The starting design was a nanobody that sat against a strand of a salivary secreted peptide from Aculeata and also held the peptide's hydrophobic C-terminal end.

Target: MRFRFSAFLLLCAVSLATQEVWECQEDVDDELIWEYVVRRPYRIGGYQEVEADYGPTNARITCIRINSLSDEDNGAAWVTAGGIGYNFVKLKFRSKYSQGLHYRVFVYGRPTPRGLWLF

Starting nanobody: QVQLQESGGGLVQAGGSLRLSCAASGQNFVILRMGWFRQAPGKEREFVALIRASSGSTYYADSVQGRFTISRDNAETTVYLQMNSLKPEDTAVYYCAAPALIRGTPGEPKSYWGQGTQVTVSS

The predicted pose of the binder on its target:
Amino acid sequence: MRFRFSAFLLLCAVSLATQEVWECQEDVDDELIWEYVVRRPYRIGGYQEVEADYGPTNARITCIRINSLSDEDNGAAWVTAGGIGYNFVKLKFRSKYSQGLHYRVFVYGRPTPRGLWLF
Amino acid sequence: QVQLQESGGGLVQAGGSLRLSCAASGQNFVILRMGWFRQAPGKEREFVALIRASSGSTYYADSVQGRFTISRDNAETTVYLQMNSLKPEDTAVYYCAAPALIRGTPGEPKSYWGQGTQVTVSS
Repeated sequence: MRFRFSAFLLLCAVSLATQEVWECQEDVDDELIWEYVVRRPYRIGGYQEVEADYGPTNARITCIRINSLSDEDNGAAWVTAGGIGYNFVKLKFRSKYSQGLHYRVFVYGRPTPRGLWLF
Repeated sequence: QVQLQESGGGLVQAGGSLRLSCAASGQNFVILRMGWFRQAPGKEREFVALIRASSGSTYYADSVQGRFTISRDNAETTVYLQMNSLKPEDTAVYYCAAPALIRGTPGEPKSYWGQGTQVTVSS
């Protein structure tokens, strides 16, 4: 079962440690424009951080979903720049202590007029 | 990898009709849009028609508006170009093309093109 929030983004300005950004609007013209997997094995004695950048691209981002794929190799994920309404997004992931990371990211966007014609 | 295969080309007299098909195959892919393009000898490749996978919205070049119809099957793995009222100037190699995302592979969608199918309209 998937929970959806209403049309606007769920924006956590302070901390995203337990929260996932996910599909923000229903628009029949939205396209899945990026999918990415963040995976790091555990590493004893600290935290791991990973950055993932997407864009700039020829689409306006309309929704970002970040799915945790592991109970142990999760932690926090958040947007550090761009995102909904932009043509780019920068994401950061931080592991639990001595753990890894395993997330799948889906980014949806509406192609700009120019982007629609790119083949 | 995604492979696009055109079919349905051939020889037809002016005023006739022809239906092209483009089938997409491969594993773990998402087609974003499908387009038809054509290239006549000595000319640049030109846009013909486009259908969006998400909404099914269609777009046509002015030169074919009202005569050609692009459509898709229920599974959205095959698209069609119904060409009616054909003219000698429609003679060209017709190419199917699509940007597609390969699931599980990082990066932006990639462009895929078919090999082309010849359409010849005689007067």

All structures and changes in binding described here were computed, and none was measured. Numbering is sequential along each chain and follows no antibody scheme.

The nanobody's CDR3 ran along target residues L32 to Y36, while CDR2 met the target loop at V28 and D29. Binder R33, R52 and R103 formed salt bridges with the acidic target residues D29, E31 and E35. At the target's C-terminus, L116, W117 and F119 rested against a surface formed by framework and CDR residues. Each design was compared with the best so far, called the template.

The first design carried L32V/E108K, and predicted binding was greatly reduced. Binder L32 in CDR1 had lain against target E31, and E108 in CDR3 against target Y54. One swap shortened a side chain and the other reversed a charge, but no reliable complex emerged to show which mattered.

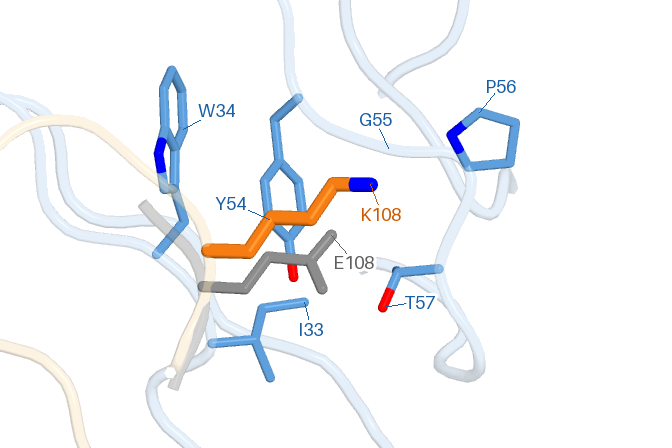
E108K is shown near target I33, W34 and Y54, with the old side chain gray, the new one orange and target residues blue. In every panel, a dashed line is a polar contact in that particular model; a bond that most other predictions lack is treated as absent in the text.

For S54G/G107S/P109N, the predicted effect was strongly negative. Binder S54 had hydrogen-bonded to the backbone of target V28, G107 had grazed the target strand, and P109 had rested on target I33. The variant could not be placed with confidence, so its contacts offered no explanation.

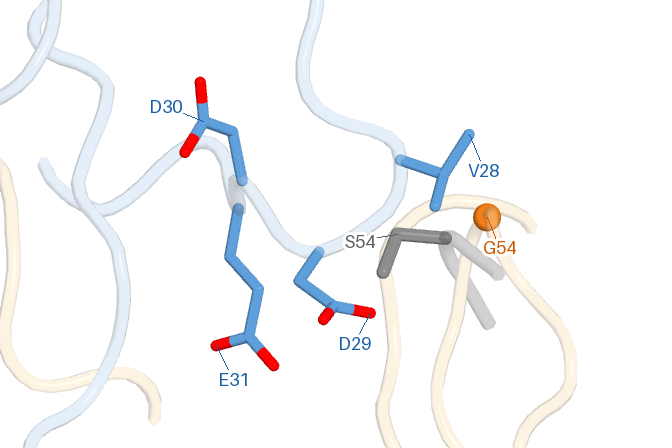
S54G is overlaid on the template's pose beside target V28 to E31.

S55E/R103T/P109L was predicted to be highly damaging. In the template, S55 hydrogen-bonded to target D29, R103 paired with target E35, and P109 touched target I33. The new binding mode was uncertain, although adding an acid and removing a base plausibly suited this acidic surface poorly.

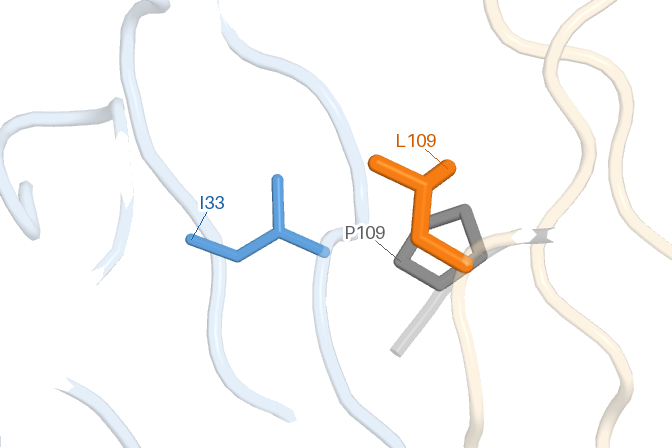
P109L is superimposed on the template's pose next to target I33.

With L32N/S54G/G107S, predicted binding was improved, and this design became the template. Binder N32 kept the contact with target E31, while G54 gave up the hydrogen bond to target V28. S107 formed a backbone-to-backbone hydrogen bond with target E35. Binder S55 and G104 gained backbone hydrogen bonds to target D29 and E35, respectively, though S55 lost its packing against target V28 and R52 its salt bridge to target E31. The added backbone bonds may have outweighed these losses, but no single swap could be credited.

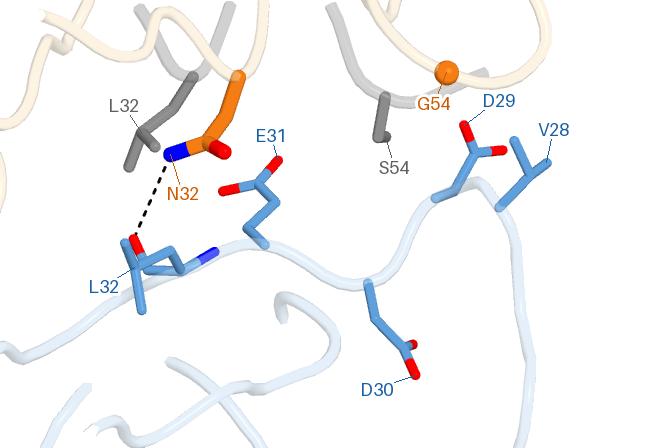
L32N and S54G are shown with target residues V28 to L32.

Predicted binding fell sharply with R33K/G35K/G104T. Binder R33 in CDR1 had bridged to target E31, lain against L116 and F119, and bonded to the backbone of L118. Binder G35 had just reached target F119, and the G104 backbone had bonded to target E35. No dependable pose resulted. Lysine may have failed to replace arginine's several hydrogen-bond donors, or either glycine site may have lacked room.

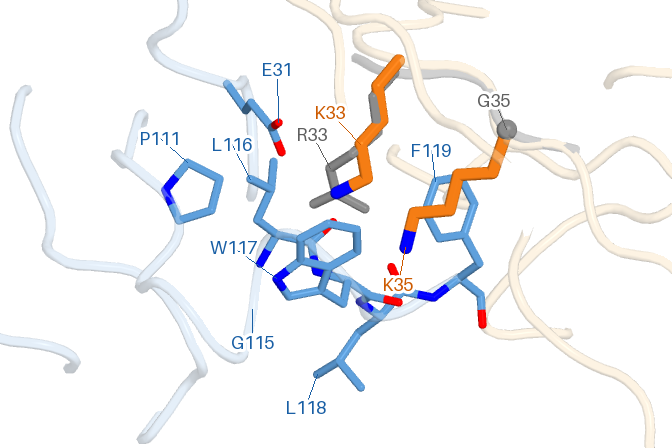
R33K and G35K are overlaid on the template's pose near target E31, L116, L118 and F119.

The CDR3 pair R103N/T105S had a large negative predicted effect. Binder R103 had touched target L32 and paired with E35, which binder T105 only brushed. Loss of that charge pair was a likely contributor, though the modelled complex was too uncertain to confirm it.

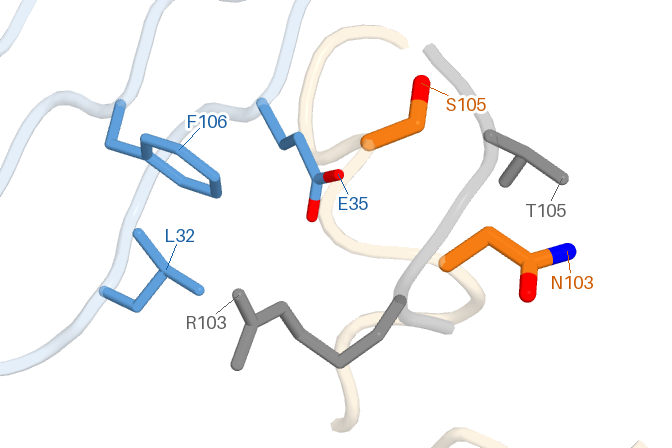
R103N and T105S are placed on the template's pose with target L32, E35 and F106.

R33T/R52N/Y59M was predicted to be severely damaging. Besides replacing R33, it removed binder R52, which had paired with target D29 and touched L116, and binder Y59, which had covered target L116 and W117. No trustworthy placement was found, and the cost of losing two positive charges could not be separated from that of losing the aromatic ring.

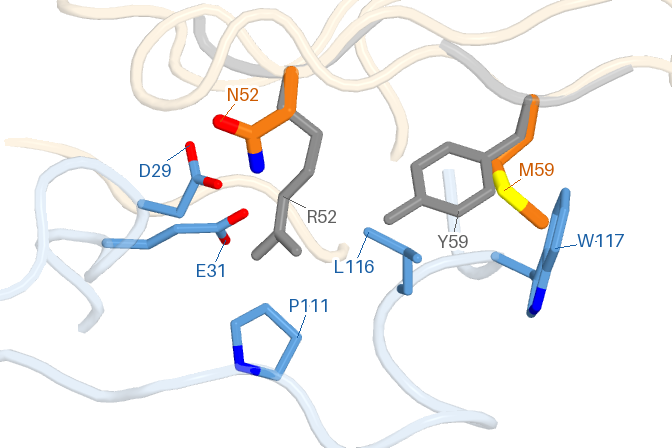
Y59M and R52N are superimposed on the template's pose near target D29, E31, L116 and W117.

The single swap R33H greatly reduced predicted binding. It left no convincing complex, and here the loss could be assigned to one position. Histidine is shorter than arginine and mostly neutral, so it probably could not pair with target E31 while also reaching the backbone of target L118.

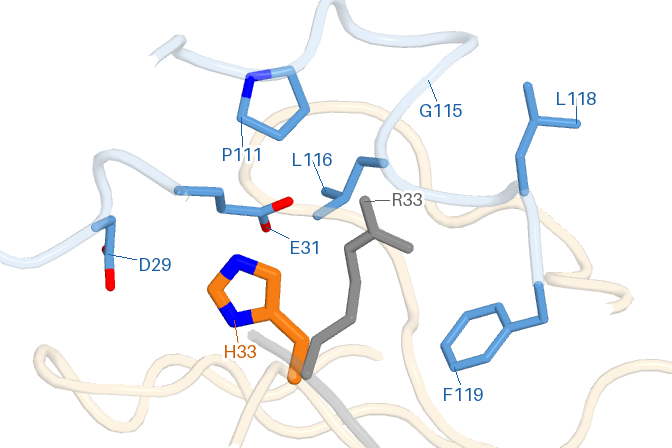
R33H is overlaid on the template's pose among target E31, L116, L118 and F119.

For G35S/S111D, the predicted effect was strongly negative. Both binder residues had been at the edge of contact with target F119, and the variant's position was unresolved. Added bulk or negative charge may have been unwelcome beside this hydrophobic terminal residue.

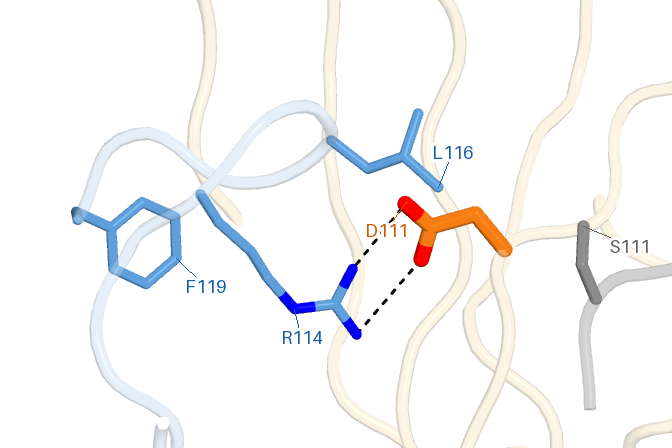
S111D is shown with target R114, L116 and F119.

P99R/P109N was predicted to be highly advantageous and was carried forward. Binder R99 lay against target F119 as the proline had. N109 kept its contact with target I33 and added a backbone-to-backbone hydrogen bond to it, while binder R33 gained packing against target P111, and S111 against target F119. Proline lacks a backbone NH, so replacing it at 109 plausibly extended the pairing of CDR3 with the target strand, although R99 may also have contributed. The template now contained S54G, G107S and P109N, which had fared badly as a trio, suggesting that their effect depended on N32, R99 or both.

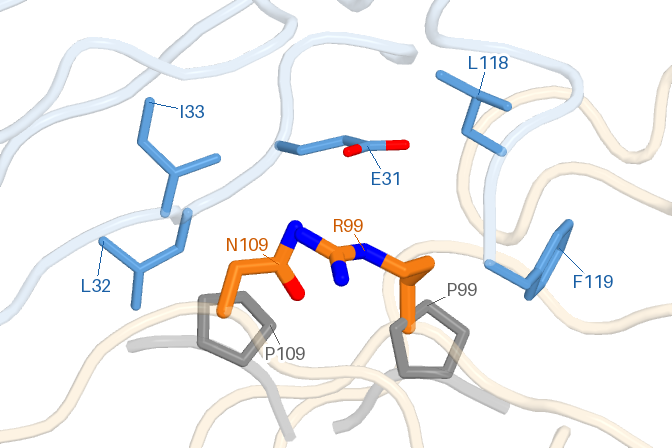
P109N and P99R are shown with target E31 to I33, L118 and F119.

With G35N/A97I, predicted binding was much reduced. Binder A97 had sat against target F119, with binder G35 close by. Both swaps enlarged small residues and may have crowded the phenyl ring, but there was no reliable structure in which to check this.

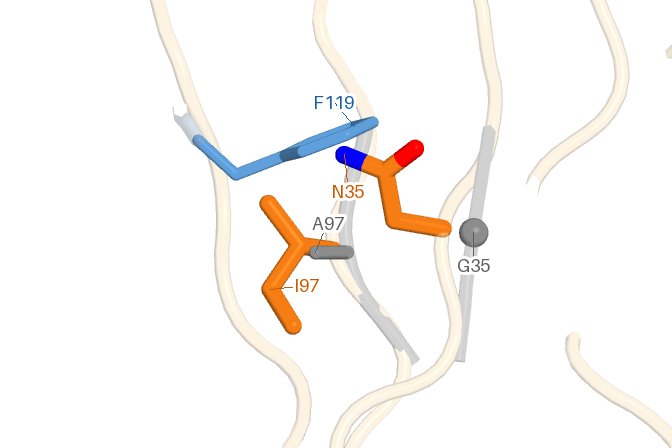
A97I and G35N are placed on the template's pose around target F119.

R52M/R103L was predicted to be damaging. Binder M52 preserved packing against target D29 and L116 but lost the salt bridge to D29. Binder L103 only skimmed target L32, E35 and F106, and R33 lost its bond to the backbone of target L118. Hydrophobic side chains thus appeared to replace only part of what the two arginines supplied.

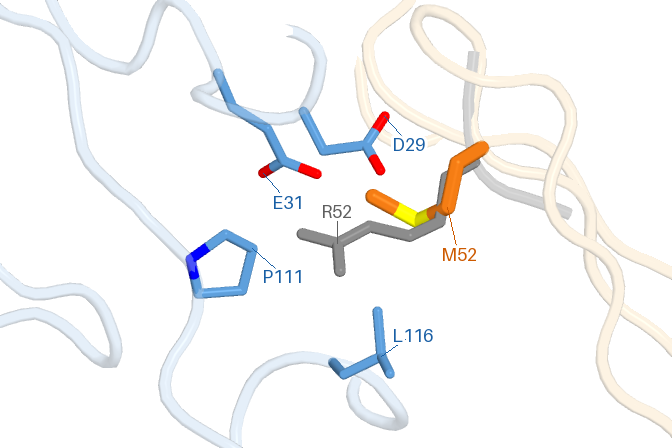
R52M is shown with target D29, E31, P111 and L116.

P106K had a positive predicted effect and entered the template. In CDR3, P106 had touched target Y36 and V37, whereas lysine touched only Y36. Binder R103 shifted its packing from target L32 to E35 and F106, also approaching the like-charged target R104. The lysine's own contacts did not explain the gain, which may have come from a freer backbone or extra positive charge near an acidic surface.

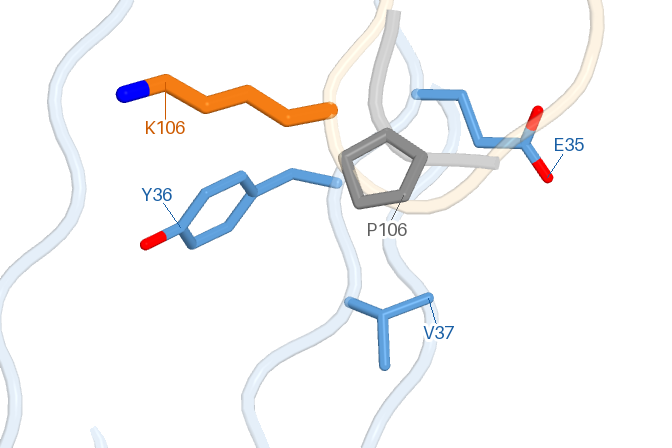
P106K is shown beside target E35, Y36 and V37.

R52L/N109P reduced predicted binding by a large margin. Binder L52 still met target D29 but no longer reached L116. The restored P109 touched target E31 and I33 without the backbone hydrogen bond to I33, and binder R103 lost contact with target F106 and R104. This fitted a role for backbone pairing at 109, although the swap at 52 could have shared responsibility.

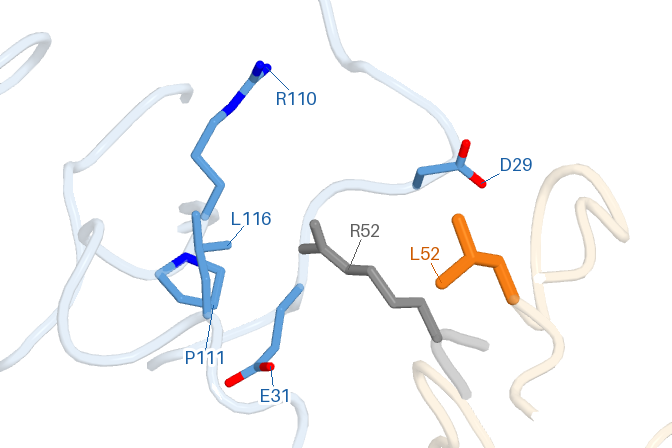
R52L is shown near target D29, E31, P111 and L116.

The predicted effect of L101V/R103G was strongly negative. Binder V101 retained contact with target L32 and I33 but lost W34. G103 gave up the salt bridge to target E35 and the packing against F106, and neighbouring binder G104 lost its backbone bond to E35. Shortening both side chains probably loosened the hold of CDR3 on the strand.

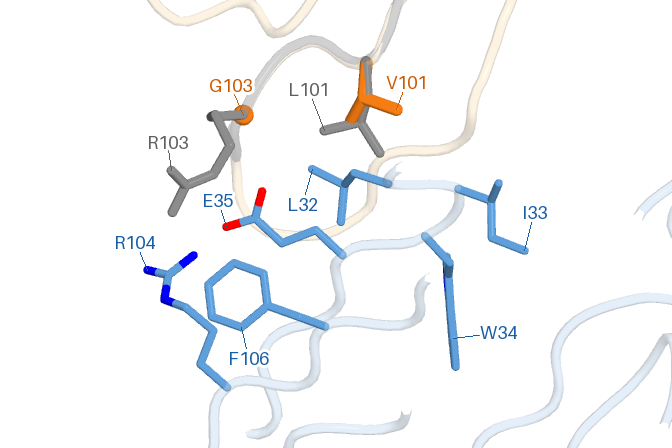
L101V and R103G are shown with target L32 to E35, R104 and F106.

The best design overall combined L32N/S54G/P99R/P106K/G107S/P109N. Its predicted binding was greatly improved over the start, and its interface was modelled with confidence.

Final nanobody: QVQLQESGGGLVQAGGSLRLSCAASGQNFVINRMGWFRQAPGKEREFVALIRAGSGSTYYADSVQGRFTISRDNAETTVYLQMNSLKPEDTAVYYCAARALIRGTKSENKSYWGQGTQVTVSS

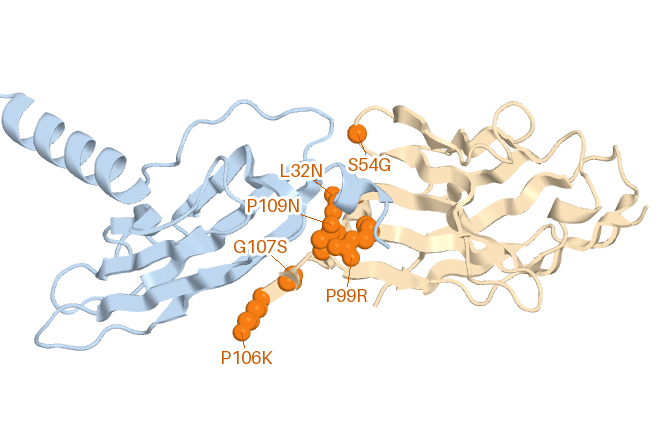
The whole final complex is shown with the target pale blue, the binder pale orange and side chains that differ from the start as orange spheres.

Overall, the predictions favored a CDR3 whose backbone paired with the target strand, with binder N109, S107 and T105 bonding to target I33, E35 and V37, and L101 covering target L32 to W34. Lysine was preferred to proline at binder position 106, whereas N32, G54, R99, S107 and N109 were supported only in combination. The target's acidic patch favored binder arginines, most clearly R33 opposite E31 and, on the evidence of combined swaps, R103 opposite E35 and R52 beside D29. Target L116, W117 and F119 were held by the hydrophobic binder residues F37, F47, L50, Y59, A97 and W113, most of which were never varied. The predictions argued against replacing those arginines, shortening L101, restoring proline at 109, or placing larger side chains at 35 and 97 or an acid at 111 beside target F119.